Side-chain edits in a minibinder against a cyclophilin-like protein

The site on this cyclophilin-like domain-containing protein from Lactobacillaceae posed a problem of mixed chemistry. Aromatic and aliphatic side chains lay among arginines and glutamates, so a binder had to cover nonpolar surface while accommodating charges of both signs.

Target sequence: MTKVTINMNGQTLEADFNNSDTAQALLNHFPLNVKMMNLYSREMTYRFNEKLPAKKAKTSGYKVGDIAYWTPRHSFVIFYKQTGEIISDLQIVGHISSDVSIFDGVGNTTMQFK

Starting binder, 92 residues: MLRTILMLAEELAHDIKAGDDDLAEHTMHRLHDNAKYYYYNGVHRSQRAKDMAGQVMILSKEILDDPETYGEKKGKLLELVEELIDAIREVQ

Predicted starting complex, target first:
């Protein structure tokens, strides 16, 4: 597990990234300072210009606080609400242990990962 | 299941009308996967909702497999998505 600090609007969150190839490729982009899209009142998403290594996944659930990579659109995703959506090709790469409800209502927001 | 599909369908309709092609493609992929799951695995109390989910699944798949066709197909997609929304609301 690799510890990552996330900063947003003066708030700090801590995440643990796993040892998967996808997680390690993502960590190689850090420090990362990017504008995240706040989509569906459920997720914060940033799309990379390049594909990251990922295995094909047929189905997945996610948990609130999960950090993932969604292969079809090269998307780095933080889930902050559970809606029961089915998402194919989702690689779970980490998890935020602190309260992620702070993302609800913030709109598109710049976030720093280090 | 149907609540998630409704939310995605409403977002997709908005994205198409707003001309946000990039977000429309993103949301279309999410809607396709959920419409497909519902069509094959859902509890179908409404034949209209099932049929409309199937038609959305088929057309969205065509676009995702050949994104260059989005411009010519988005009008029909919007029509089907709005009919799917109506069908789900009748069950709700």
């Amino acid at each position: 597990m690799t510890k990552v600090t996330i900063n947003m609007n003066g708030q700090t969150l801590e995440a643990d990234f796993n040892n998967s190839d996808t997680a390690q490729a993502l960590l190689n982009h850090f420090p990362l300072n990017v504008k995240m899209m706040n989509l569906y009142s459920r997720e914060m998403t940033y799309r990379f210009n390049e594909k990251l290594p990922a295995k094909k996944a047929k189905t997945s659930g996610y948990k609130v606080g999960d950090i993932a990579y969604w292969t079809p659109r090269h998307s780095f995703v933080i889930f902050y609400k559970q809606t029961g959506e089915i998402i194919s090709d989702l690689q779970i790469v980490g998890h935020i242990s602190s309260d992620v409800s702070i993302f609800d209502g913030v709109g598109n927001t710049t976030m720093q990962f280090k | 299941m149907l609540r998630t599909i409704l939310m995605l369908a409403e977002e997709l309709a908005h994205d198409i009308k707003a001309g946000d092609d990039d977000l429309a493609e993103h949301t279309m992929h999410r809607l396709h996967d959920n419409a497909k799951y519902y069509y094959y695995n859902g509890v179908h109390r409404s034949q209209r909702a099932k049929d409309m989910a199937g038609q959305v699944m088929i057309l969205s798949k065509e676009i995702l497999d050949d994104p260059e066709t989005y411009g010519e197909k988005k009008g029909k997609l919007l029509e089907l998505v709005e009919e799917l929304i109506d069908a789900i609301r009748e069950v709700q």

All structures were computed, and each change in binding was a model's estimate of interface quality rather than a measurement.

Initially, the binder's first helix lay against target Y40 and E85. Its second helix ran from target R47 and R73, past W70, to the loop bearing I86, I87 and S88. Each step edited the running best, and only improvements were carried forward.

Step 1. R30L/D33P gave a far poorer predicted binder. In helix 2, binder R30 had formed salt bridges with target E43 and E85 while lying against Y40, W70 and I87, and binder D33 had hydrogen-bonded to target S88. The variant could not be placed reliably. Lost charge pairing and a helix-breaking proline were both plausible causes.

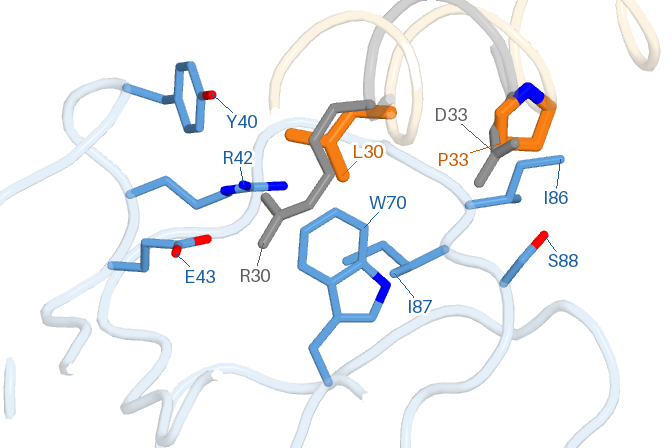
R30L/D33P near target Y40, E43, W70 and S88, with old side chains gray, new ones orange and target residues blue. The close-ups each come from a single predicted structure, whose polar contacts are dashed; the text follows the consensus of the predictions, so the two can differ.

Step 2. E25S/R30G sharply decreased predicted affinity. Serine removed the charge that had paired binder E25 with target R73, while glycine removed the central arginine side chain and may have loosened helix 2. The modelled complex was too uncertain to show new contacts.

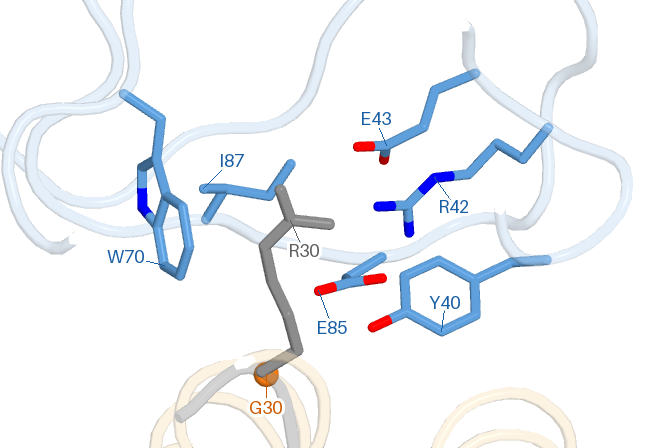
R30G among target Y40, E43, W70 and E85.

Step 3. With D22E/L23F, predicted affinity fell steeply. Early in helix 2, binder E22 did not keep the aspartate's salt bridges to target R47 and R73, and binder F23 met target M37 instead of L39. The bulky ring may have fitted badly, although neither edit was tested alone.

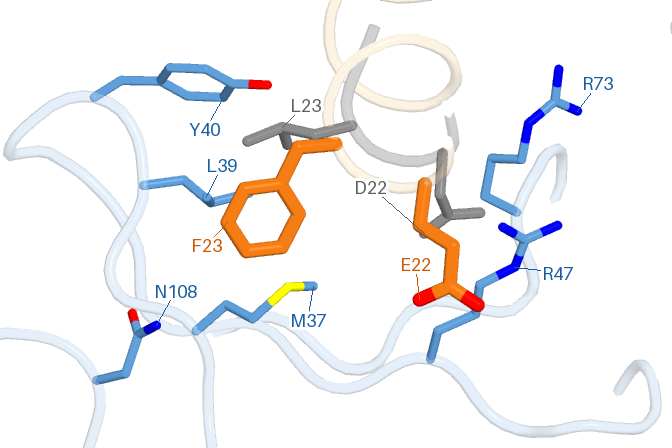
D22E/L23F beside target M37, L39, R47 and R73.

Step 4. D66N/Q92L left predicted affinity essentially unchanged. Both positions lay in binder loops, and neither engaged the target consistently before or after editing.

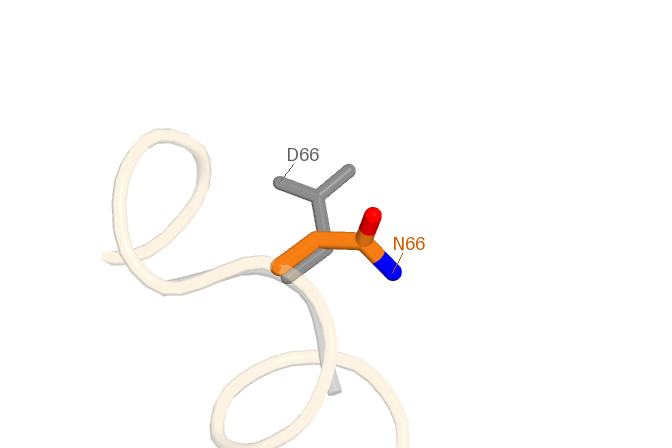
D66N, with no target residue near enough to be drawn.

Step 5. L23I/R30M produced a poorer predicted binder. Binder I23 only grazed target L39 and Y40. Binder M30 rested against target Y40 and R42, without the arginine's salt bridges or its contacts with target W70 and I87, and helix 1 lost some contact with target Y40. A long neutral chain thus seemed an inadequate substitute for arginine, though the isoleucine may have contributed.

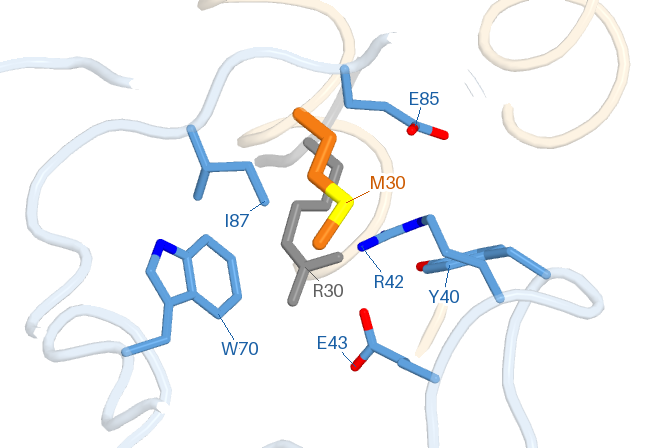
R30M among target Y40, R42, E43 and E85.

Step 6. D22N/E25W made little difference to predicted affinity. Binder N22 replaced the salt bridges to target R47 and R73 with hydrogen bonds, while binder W25 only brushed target R73. Negative charge therefore appeared dispensable at these two positions.

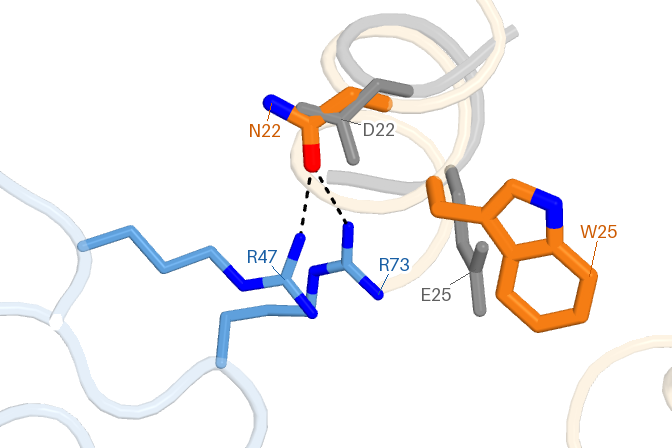
D22N/E25W facing target R47 and R73.

Step 7. T4V/E10K increased predicted affinity and became the running best. In helix 1, binder V4 gave up threonine's hydrogen bond to the target T83 backbone and settled against G84 and E85. Binder position 10 stayed out of the interface. A nonpolar fit against the loop was a plausible explanation, but a longer-range effect of the charge reversal could not be excluded.

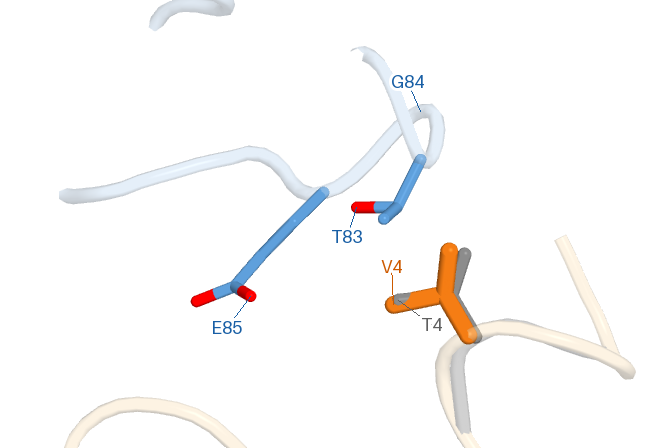
T4V beside target T83, G84 and E85.

Step 8. H29Y/H32N/N41H, all in helix 2, yielded a better predicted binder and was carried forward. Binder Y29 met target W70, P72 and R73, as the histidine had, and the other edited positions made no lasting contact. Elsewhere, binder M1 gained contact with target I86, and binder D33 with target I87. The contacts did not identify which edit mattered.

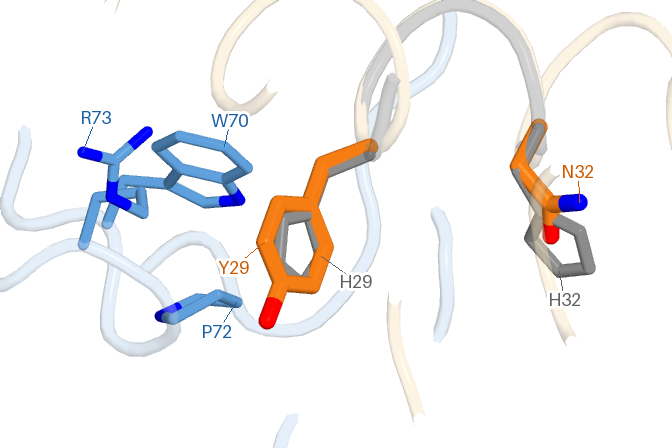
H29Y/H32N with target W70, P72 and R73.

Step 9. L23T/E25D/H26V decreased predicted affinity. In helix 2, binder H26 had touched target L39, Y40 and W70 and hydrogen-bonded to R47, whereas valine retained only W70. Binder T23 made marginal contact, and binder D25 paired with target R47 and R73 as binder D22 lost them. The smaller side chains probably covered this patch less well.

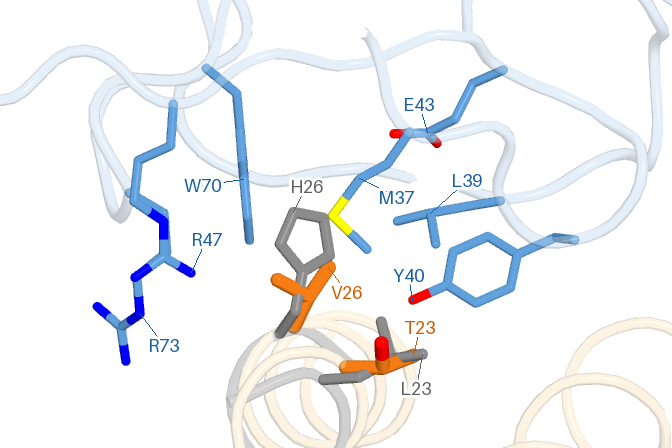
L23T/H26V near target L39, Y40, R47 and W70.

Step 10. After Y37A/V81A, predicted affinity was about the same. Binder A37, late in helix 2, kept little of the tyrosine's contact with target I86, suggesting that the ring contributed little. Binder position 81, in helix 4, remained outside the interface.

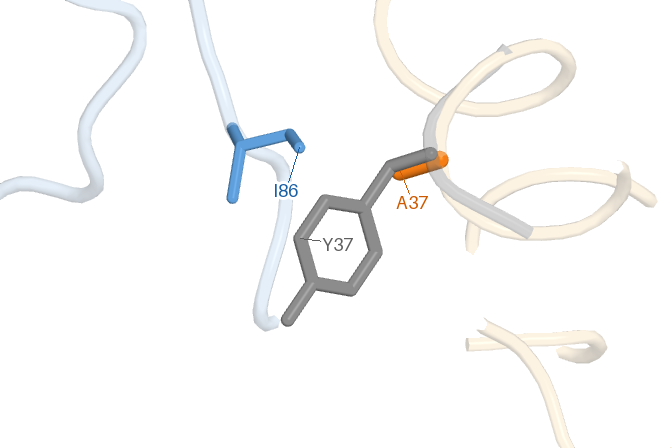
Y37A next to target I86.

Step 11. V4E/E11F/D33T made a poorer predicted binder. Binder E4 gained a salt bridge to target R42 and a hydrogen bond to T83, but sat near the negative E85. Binder F11, in helix 1, kept contact with target Y40. Binder T33 touched target I86 and lost the aspartate's hydrogen bonds to S88. Repulsion or those lost bonds may have outweighed the gains.

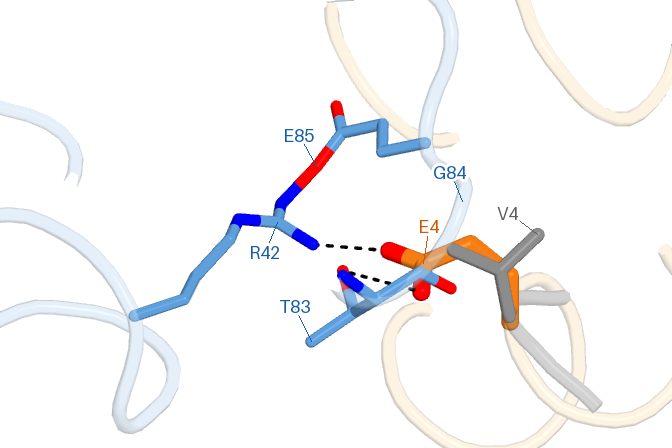
V4E near target R42, T83, G84 and E85.

Step 12. L23V/Y29H/Y37E had no clear effect on predicted affinity. Each new side chain kept its predecessor's target partners: L39 for the valine, W70, P72 and R73 for the histidine, and I86 for the glutamate. Tolerance of the restored histidine cautioned against crediting step 8 to tyrosine alone.

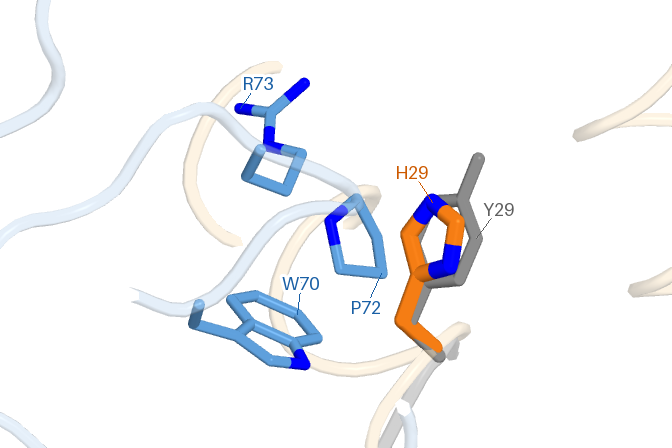
Y29H against target W70, P72 and R73.

Step 13. M7I/D33H lowered predicted affinity. In helix 1, binder I7 only skimmed target T83, where methionine had rested. Binder H33 touched more of the target and hydrogen-bonded to its T59, but lost the hydrogen bonds to target S88. The wider contact apparently failed to offset the losses at one or both positions.

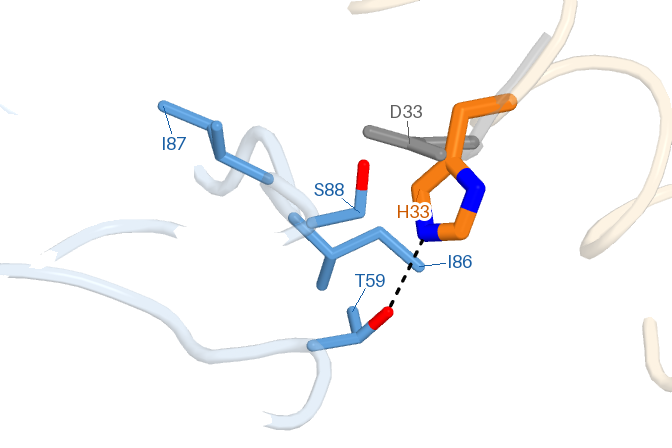
D33H among target T59, I86, I87 and S88.

Step 14. E11Q/D22T/T27I left predicted affinity roughly level. Binder Q11 added a hydrogen bond to target R42, while binder T22 lost the salt bridges to target R47 and R73. In helix 2, binder I27 exchanged a hydrogen bond to target Y40 for nonpolar contact, and binder D15 bonded to that tyrosine instead. Gains and losses may have cancelled.

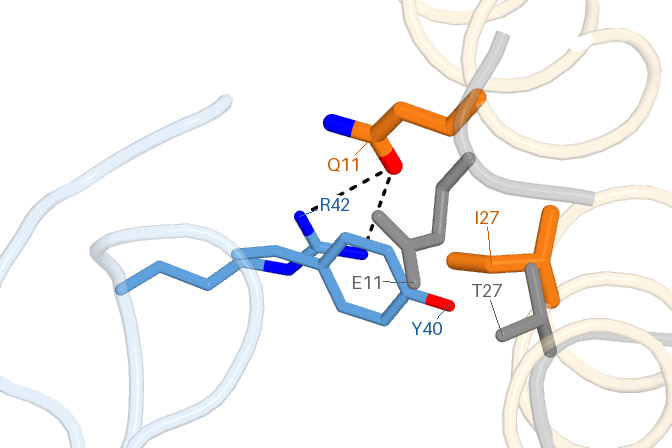
E11Q/T27I around target Y40 and R42.

Step 15. T27A/M52L gave a better predicted binder, which became the running best. Binder A27 lost the hydrogen bond to target Y40 and scarcely reached it. Binder D15 took up that bond, and binder M7 and E11 engaged target R42, the latter through a salt bridge. Alanine may have let helix 1 sit more favorably, although the edit at position 52, outside the interface in helix 3, could have acted indirectly.

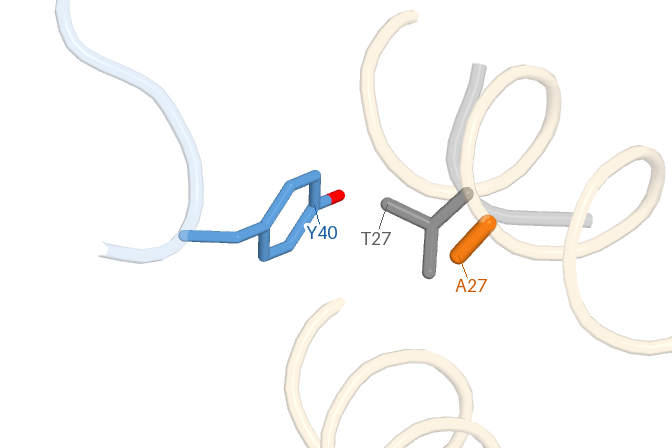
T27A beside target Y40.

Step 16. V4T/N34D caused a large decrease in predicted affinity. Binder T4 regained its bond to the target T83 backbone. Binder D34, in helix 2, kept asparagine's hydrogen bond to the target I86 backbone but brought negative charge near E85. The helix 1 contacts gained in step 15 disappeared. Repulsion plausibly compounded the loss of valine.

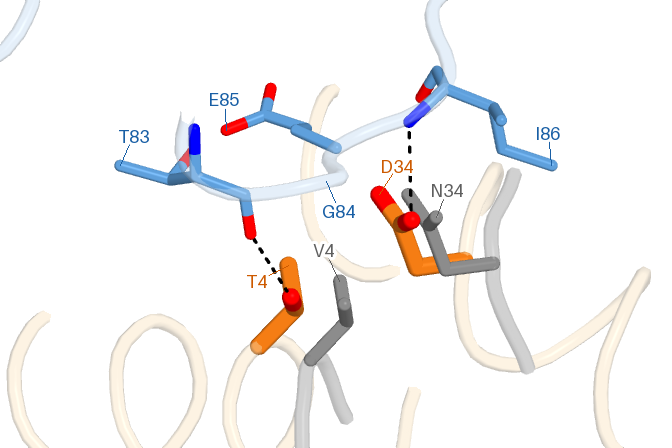
V4T/N34D along target T83, G84, E85 and I86.

Step 17. L23F/N34S resulted in a much poorer predicted binder. As in step 3, binder F23 met target M37 in place of L39. Binder S34 lost the hydrogen bond to the target I86 backbone, and binder M7 left target R42 and T83. The repeated result suggested that phenylalanine was too large here, without clearing the serine.

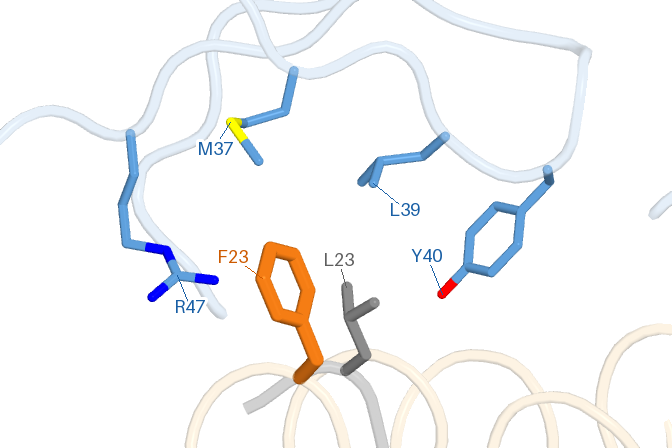
L23F near target M37, L39, Y40 and R47.

The overall best design came from step 15 and carried T4V/E10K/T27A/H29Y/H32N/N41H/M52L. It was a far better predicted binder than the start, with a confidently modelled interface.

Final sequence: MLRVILMLAKELAHDIKAGDDDLAEHAMYRLNDNAKYYYYHGVHRSQRAKDLAGQVMILSKEILDDPETYGEKKGKLLELVEELIDAIREVQ

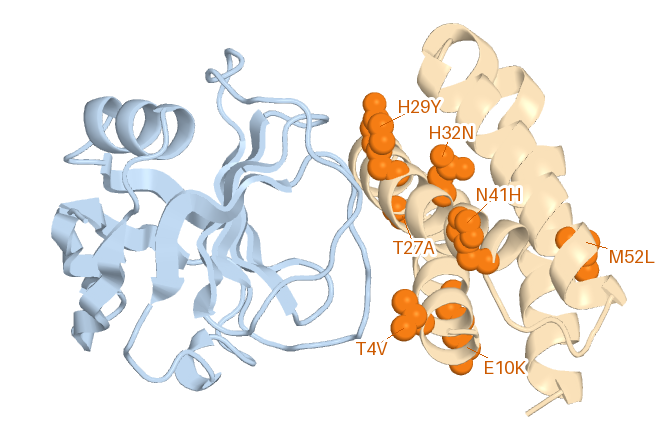
The whole final complex, with the target pale blue, the binder pale orange and side chains that differ from the start as orange spheres.

The predictions favored an interface carried by helix 2, although edits always came in groups and individual roles remained inferences. Its core was binder R30, pairing with target E43 and E85, and binder H26, spanning target Y40, R47 and W70. Binder D33 and a neutral N34 supplied hydrogen bonds to target S88 and the I86 backbone. Around these, the predictions favored leucine or valine at binder position 23 against target L39, valine at position 4 against target G84 and E85, and alanine at position 27, with binder M7, E11 and D15 engaging target Y40 or R42. Binder position 29 accepted histidine or tyrosine, and positions 22, 25 and 37 tolerated some substitutions. The predictions disfavored designs that replaced binder R30 or D33, put phenylalanine at position 23, or placed an acid at position 4 or 34 beside target E85.